# Fitting a minibinder to a helix of mannose-6-phosphate isomerase

The surface this binder covered on mannose-6-phosphate isomerase was mostly one long, alanine-rich helix, with threonines near its start, charged residues near its end and proline-bearing loops alongside. The binder was a 65-residue pair of helices.

Target sequence: MPIRIRPSTALPTLLALALAAGWAWREAVHAREAKPAVASSTVTLDEVAVSTYEDEGKPVGKIGLYFDGETELCSSLVTGRFVIDPGKSPHPPHVHPDEEILIVESGRGEIFVDGKTTRIGPGSVMFSAPNVPHNITSDGPEPVVFYFMKWLPKAAK

Starting binder: SEEEIRKLTEDFLEMLARDAEKLDRLFEKWEKSGDPKDFMAVMRQIGIIRAHFKSFFLELFDLLD

Folding the sequences together gives this model.
């Protein structure tokens, strides 16, 4: 079937495609960089290195990773804990090919997933299918603390 | 195998064609409306396309290993 792109919007459309491709290439290459395989283990919070997380150079919270590597079934598994500063969000809505779960430990705010916004508090759980737009925001005055787990399965053989 | 790579690429290009047509329609809608909500739809579609490219590159890397 022929693809229809109007002449008046062809330039911005093609430019956006090129930028998306270049950005995705850099992300894919970075994700392929060798990381230690995740071994069966337990990591306590005291062992987690916590760092400031920034959005466009502005601090929005703190993040600490428990696991970040390849497993037997997944090419990538990232598990961590995030503290969102009051009234902030780690990022605008974003997508990734990983499936993801967020579990809210404390604080109140909102989760946006697949076009629907839900008010959340402690005990709330989000699931995000591959490439579904999502984010989480703190309402304040308290921080929102949540755990996240995202994984990318290995290709079927 | 070459067969697996060819099929992966063909499937991706078909998806990319549909994604690009949707992005083009979203650009047109925003151009006519000037509405911030329409701009957000453009940005969301760009994010989806980026994710599809990343998935393709990662699957391709796996097949080349």
């Amino acid at each position: 079937m022929p693809i229809r792109i109007r002449p008046s919007t062809a330039l911005p459309t093609l430019l956006a495609l090129a930028l998306a491709a270049g950005w995705a290439w850099r992300e894919a290459v970075h994700a392929r960089e060798a990381k230690p395989a995740v071994a069966s283990s337990t990591v306590t919070l005291d062992e987690v290195a916590v760092s400031t997380y920034e959005d466009e150079g502005k601090p929005v919270g703190k993040i600490g990773l428990y696991f970040d590597g390849e497993t037997e079934l997944c090419s990538s598994l990232v598990t961590g804990r995030f503290v969102i500063d009051p009234g902030k969000s780690p990022h605008p809505p974003h997508v990734h090919p990983d499936e993801e779960i967020l579990i809210v430990e404390s604080g109140r705010g909102e989760i946006f997933v697949d076009g629907k916004t839900t008010r959340i508090g402690p005990g709330s759980v989000m699931f995000s299918a591959p490439n579904v737009p999502h984010n989480i925001t703190s309402d304040g005055p308290e921080p929102v603390v949540f755990y996240f787990m995202k994984w990318l399965p290995k290709a079927a053989k | 195998s070459e067969e697996e790579i060819r099929k992966l690429t063909e499937d991706f290009l078909e998806m990319l064609a549909r994604d690009a047509e949707k992005l083009d329609r979203l650009f047109e809608k925003w151009e006519k409306s000037g509405d911030p909500k329409d701009f957000m739809a453009v940005m969301r579609q760009i994010g989806i396309i980026r994710a599809h490219f990343k998935s393709f590159f990662l699957e391709l890397f796996d097949l080349l290993d």

All structures and outcomes here were computed, and none was tested experimentally. Each round made substitutions in the parent sequence, meaning the best binder up to that point.

## The face of the target helix

In round 1, A20->M/A51->L/F53->M sharply lowered predicted binding. The binder's A20 had rested on target L17, F53 on target A20 and A21, and A51 had grazed target N131. Larger side chains at 20 and 51 may have crowded the interface, but no reliable pose emerged to show it.

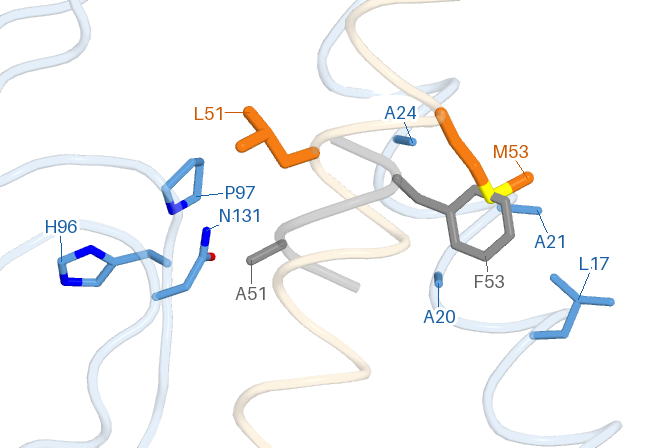
F53->M and A51->L near target A20, A21 and N131, with old side chains gray, new ones orange and target residues blue. Each close-up shows one of several predicted models, with close polar atoms joined by dashes; some don't hold up in repeat predictions, and the text doesn't count them.

The predicted effect of D24->N/K54->L/E59->Q in round 2 was an improvement. The binder's N24 kept the aspartate's hydrogen bonds to target R6, T9 and T13 and added one to the T9 backbone; an amide can donate as well as accept. L54 lay against target E27, as the lysine had, and also reached A28, while Q59 made no lasting contact. All three were carried forward.

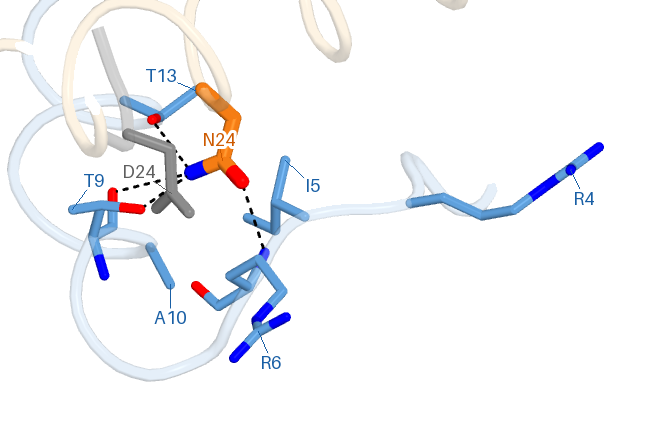
D24->N among target R6, T9 and T13.

When L23->F/R44->Y/R50->Q/F57->W went in for round 3, modelled affinity fell steeply, leaving no dependable pose. The binder's R50 had lain along target A20 and W23 and formed a salt bridge with E27, which glutamine cannot do. Three new aromatic side chains could also have contributed.

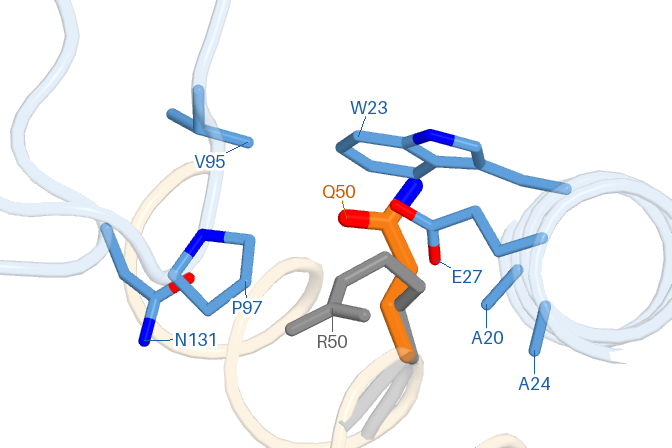
R50->Q overlaid on the parent pose, near target W23 and E27.

In round 4, F27->K/M40->F/R50->N shifted predicted binding far downward, again without a credible pose. Besides removing the arginine, it put a charge where the binder's F27 had covered target T9, P12, T13 and A16, a patch probably ill suited to lysine.

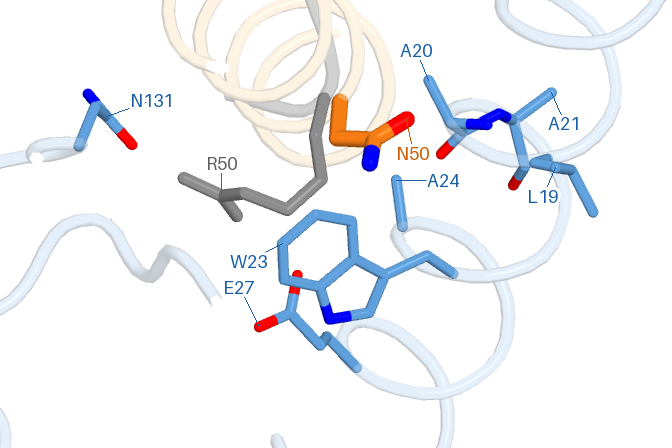
R50->N overlaid on the parent pose, near target A20, W23 and E27.

For E28->T/E31->M/R50->H/F53->S in round 5, the computed effect was a large reduction. The complex could not be placed with confidence. The binder had given up its salt bridges from E28 to target R6 and from R50 to target E27, along with the ring covering target A20 and A21.

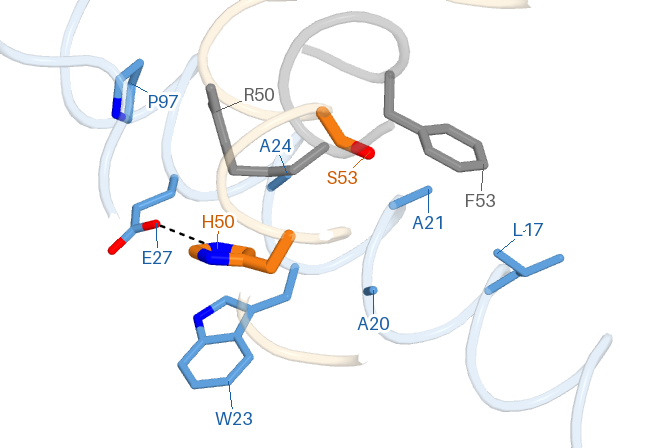
R50->H and F53->S facing target A20, A21, W23 and E27.

With F27->Y/R44->Q/F53->Y/L58->M in round 6, predicted affinity fell. The binder's Y27 no longer reached target A16, and its M40 came off the target's loops. Y53 kept the old contacts and M58 gained some, so the cost may have come from adding hydroxyls to largely nonpolar contacts.

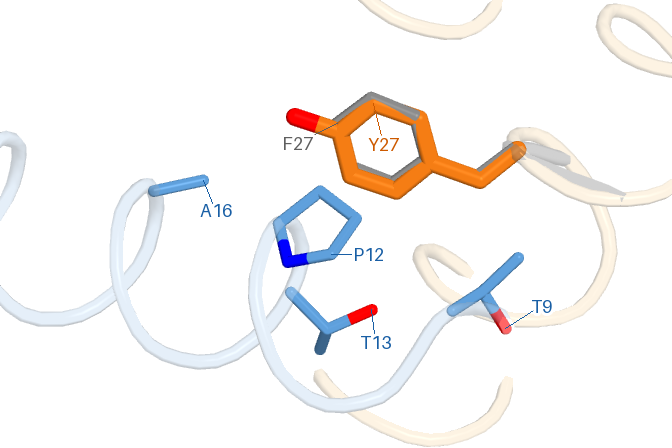
F27->Y beside target T9, P12, T13 and A16, with the old binder overlaid on the new pose.

Round 7's L16->V/A20->Y/R44->F/F57->I moved modelled binding unfavorably. The binder's Y20 spread from target L17 onto T13 and L14, but the pose shifted and binder N24 lost its hold on target I5 and R6. A large ring in an alanine's space may have pushed the binder aside.

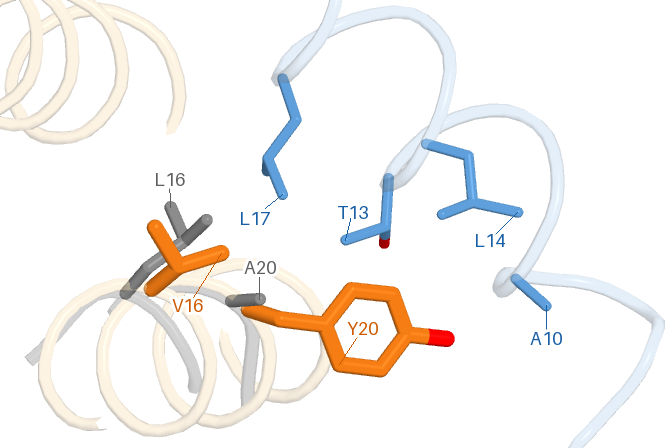
A20->Y and L16->V near target T13, L14 and L17, with the old binder overlaid on the new pose.

## The neighboring loops and the helix center

The computed effect of R44->M/G47->A/A51->S/F56->Y in round 8 was an improvement. The binder's R44 had only skimmed a loop, whereas M44 settled on target P93 and P133, whose rings suit a flexible, nonpolar chain. S51 gained a hydrogen bond to target N131. A47 and Y56 made little or no contact, and binder M40 left the loops. All four substitutions joined the parent sequence, with no way to divide the credit.

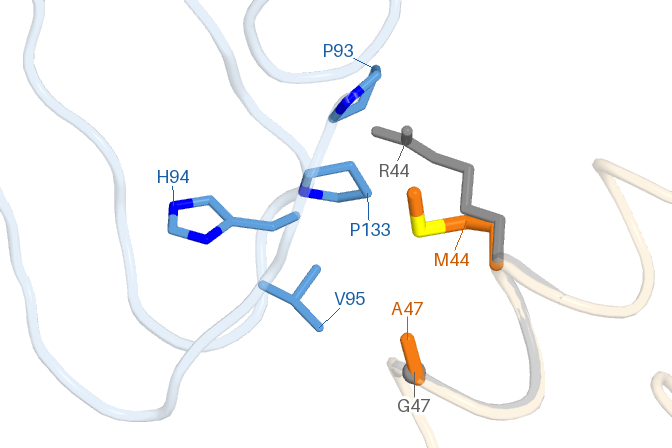
R44->M and G47->A near target P93, V95 and P133, with the old binder overlaid on the new pose.

Once A20->L/F27->I/R50->Q was introduced in round 9, predicted affinity dropped sharply. The binder's Q50 still touched target A20 and W23, but lost A24, the E27 salt bridge and a hydrogen bond to the V95 backbone. I27 let go of target T13 and A16, while L20 stayed on target L17.

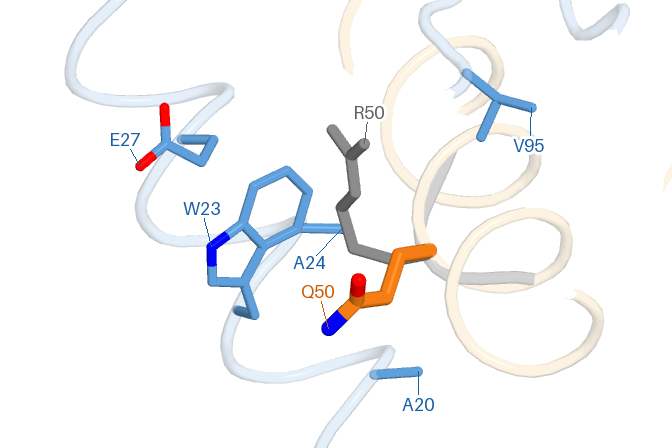
R50->Q among target W23, A24, E27 and V95.

In round 10, E4->Y/F53->M shifted predicted binding favorably, and both were kept. The binder's M53 covered target A20 and A21 just as phenylalanine had, and position 4 still only brushed target A156, so the contacts did not explain the gain. Methionine at 53 was evidently acceptable, suggesting that its companions had caused the loss in round 1.

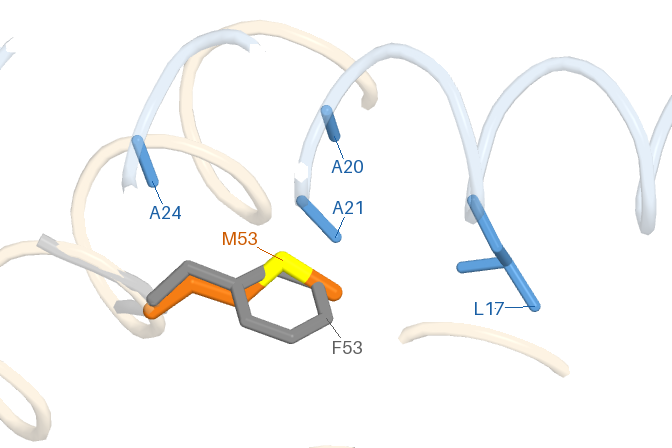
F53->M over target A20 and A21.

The modelled effect of F27->L/S55->E in round 11 was roughly neutral, and the parent sequence stayed. The binder's L27 held target T9, P12 and T13 but missed A16, while E55 touched target P97 as serine had. A smaller hydrophobic residue seemed tolerable at 27.

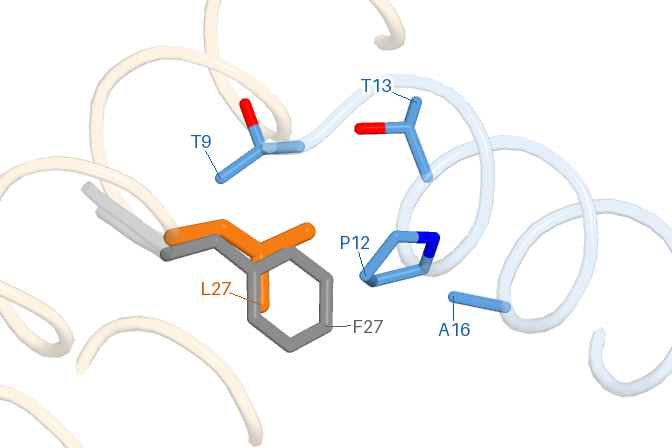
F27->L against target T9, P12, T13 and A16.

## Along the helix from end to end

When round 12 brought in E31->Y/I46->E/D65->H, predicted affinity fell heavily. The binder's I46 had sat on target A16; glutamate hardly reached it and brought charge to a nonpolar spot. H65 traded the salt bridge with target R32 for simple contact, Y31 found no steady partner, and binder R50 lost its bridge to target E27.

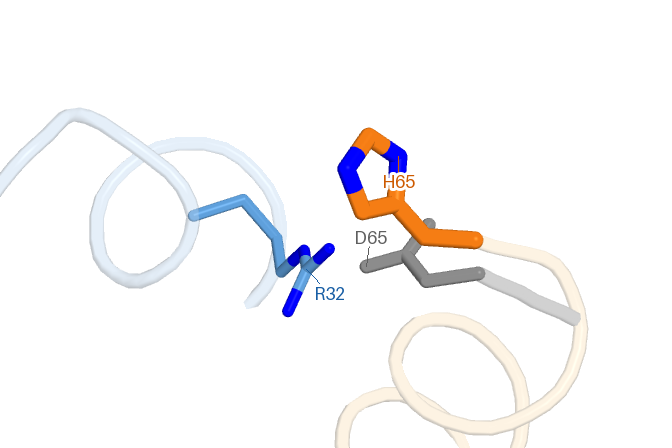
D65->H beside target R32.

In round 13, F27->L/F61->A weakened computed binding. The binder's F61 had spanned target W25, A28 and R32, but alanine retained only R32. Since L27 had been tolerated in round 11, losing the ring at 61 was the likelier cause.

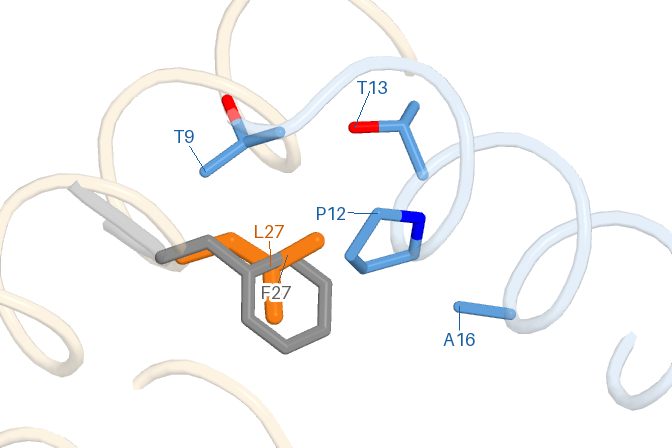
F27->L near target T9, P12, T13 and A16.

The predicted effect of E28->A/E31->R/M44->Q/L54->I in round 14 was a large reduction. The binder's R31 gained a hydrogen bond to target S8, but Q44 largely abandoned the target's prolines and I54 exchanged target A28 for A24. Binder R50 also lost its bond to the target V95 backbone. A weaker hold on the loops may have outweighed the new bond.

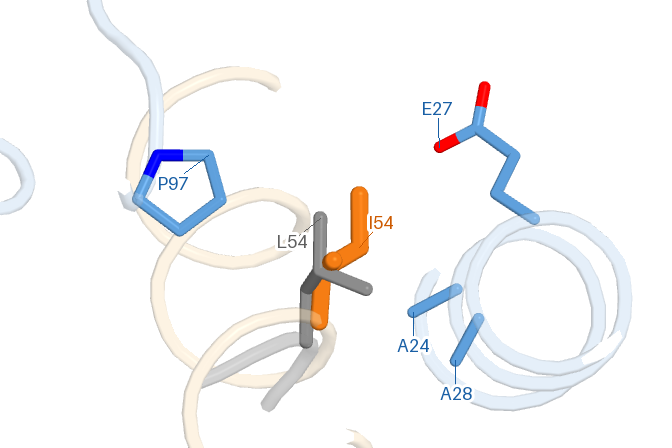
L54->I among target A24, E27, A28 and P97.

With I46->R/L63->F in round 15, modelled affinity plunged and no trustworthy pose remained. The binder's I46 and L63 had touched target A16 and A155, respectively. Both charges had now fared badly at 46, consistent with a need for a nonpolar residue, though neither was tried alone.

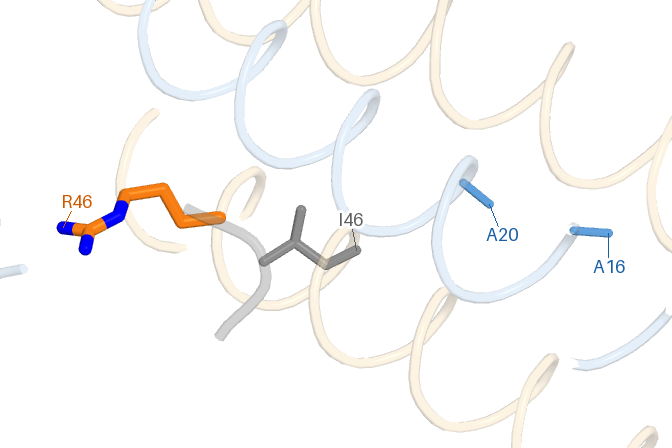
I46->R near target A16 and A20.

Round 16's F27->L/S51->A/F61->A/L63->I shifted predicted binding strongly downward. It repeated the losses of round 13 and also removed the hydrogen bond from binder S51 to target N131. Because I63 still touched target A155, the missing hydroxyl was a plausible reason for the deeper drop.

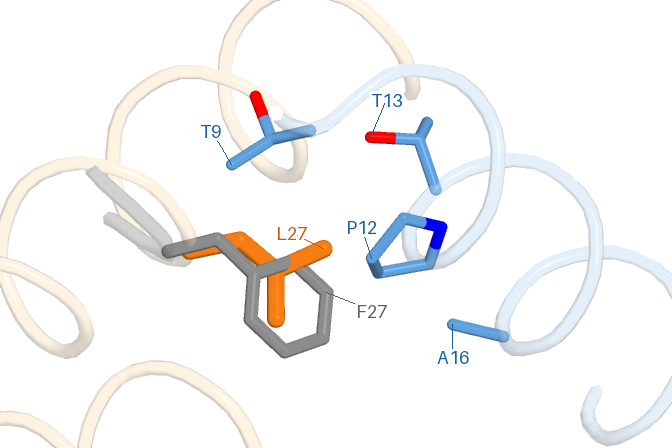
F27->L by target T9, P12, T13 and A16.

The computed effect of R50->G/L54->M/F61->W in round 17 was a severe reduction. The binder's M54 and W61 kept the old contacts and added target A24 and V29, respectively. Glycine at 50, however, lost the arginine's polar bonds and nearly all its packing, and it tends to destabilize helices. Extra contact elsewhere apparently could not compensate.

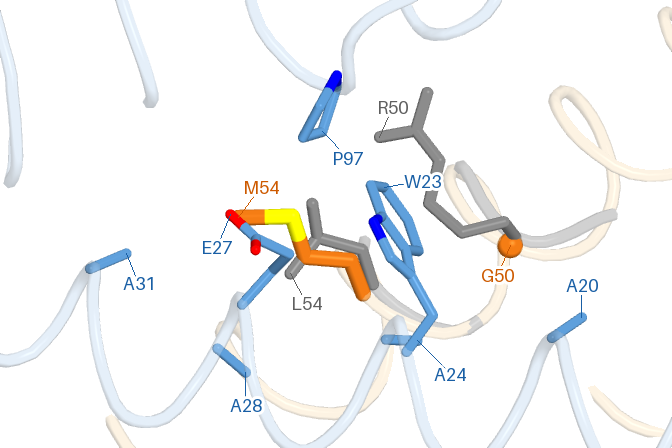
L54->M and R50->G facing target W23, A24, E27 and A28.

When Y4->L/N24->K/E31->L/L58->N went in for round 18, predicted affinity fell a long way. The binder's K24 lost the asparagine's hydrogen bonds to target T9 and T13, probably being too long for that site, and N58 lost target A28. L4 gained contact with target K157, while L31 remained marginal.

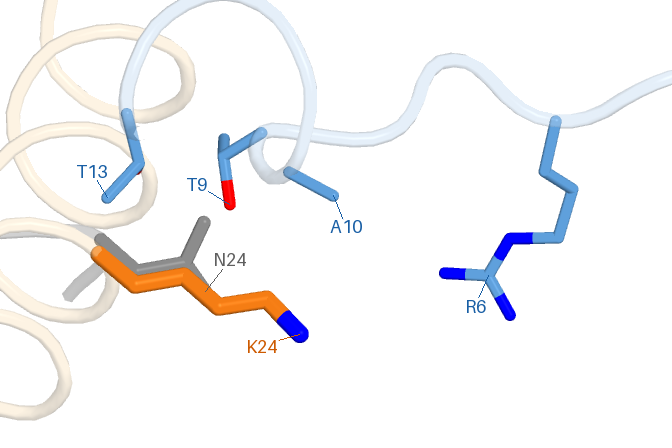
N24->K beside target T9, A10 and T13.

## The interface as a whole

The best design came from round 10 and combined the substitutions of rounds 2, 8 and 10. It had a confidently modelled interface and far better predicted binding than the start.

Final binder: SEEYIRKLTEDFLEMLARDAEKLNRLFEKWEKSGDPKDFMAVMMQIAIIRSHMLSYFLQLFDLLD

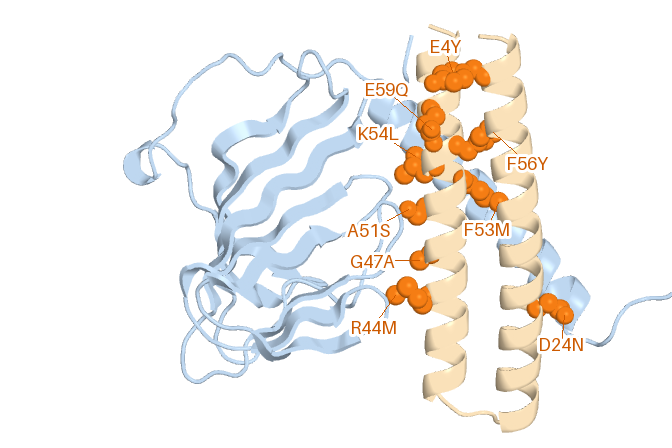
The final complex, with the target pale blue, the binder pale orange and side chains that differ from the start as orange spheres.

The predictions favored a nonpolar stripe along the target helix, anchored by a few polar bonds. Since substitutions always came in groups, each preference is an inference. The clearest was arginine at binder position 50, which lay across target W23 and bonded to E27 and the V95 backbone; every variant replacing it fared much worse. The other favored polar residues were asparagine at 24 for target T9 and T13, serine at 51 for target N131, and aspartate at 65 for target R32.

Between these anchors, the models preferred hydrophobic binder residues: phenylalanine or perhaps leucine at 27, methionine at 44 on the loop prolines, isoleucine at 46, methionine at 53, leucines at 54 and 58, and phenylalanines at 57 and 61 around target W25. They disfavored designs with a larger residue at binder position 20, a charge at 27 or 46, lysine at 24 or alanine at 61, and added contacts did not rescue designs that had lost an anchor.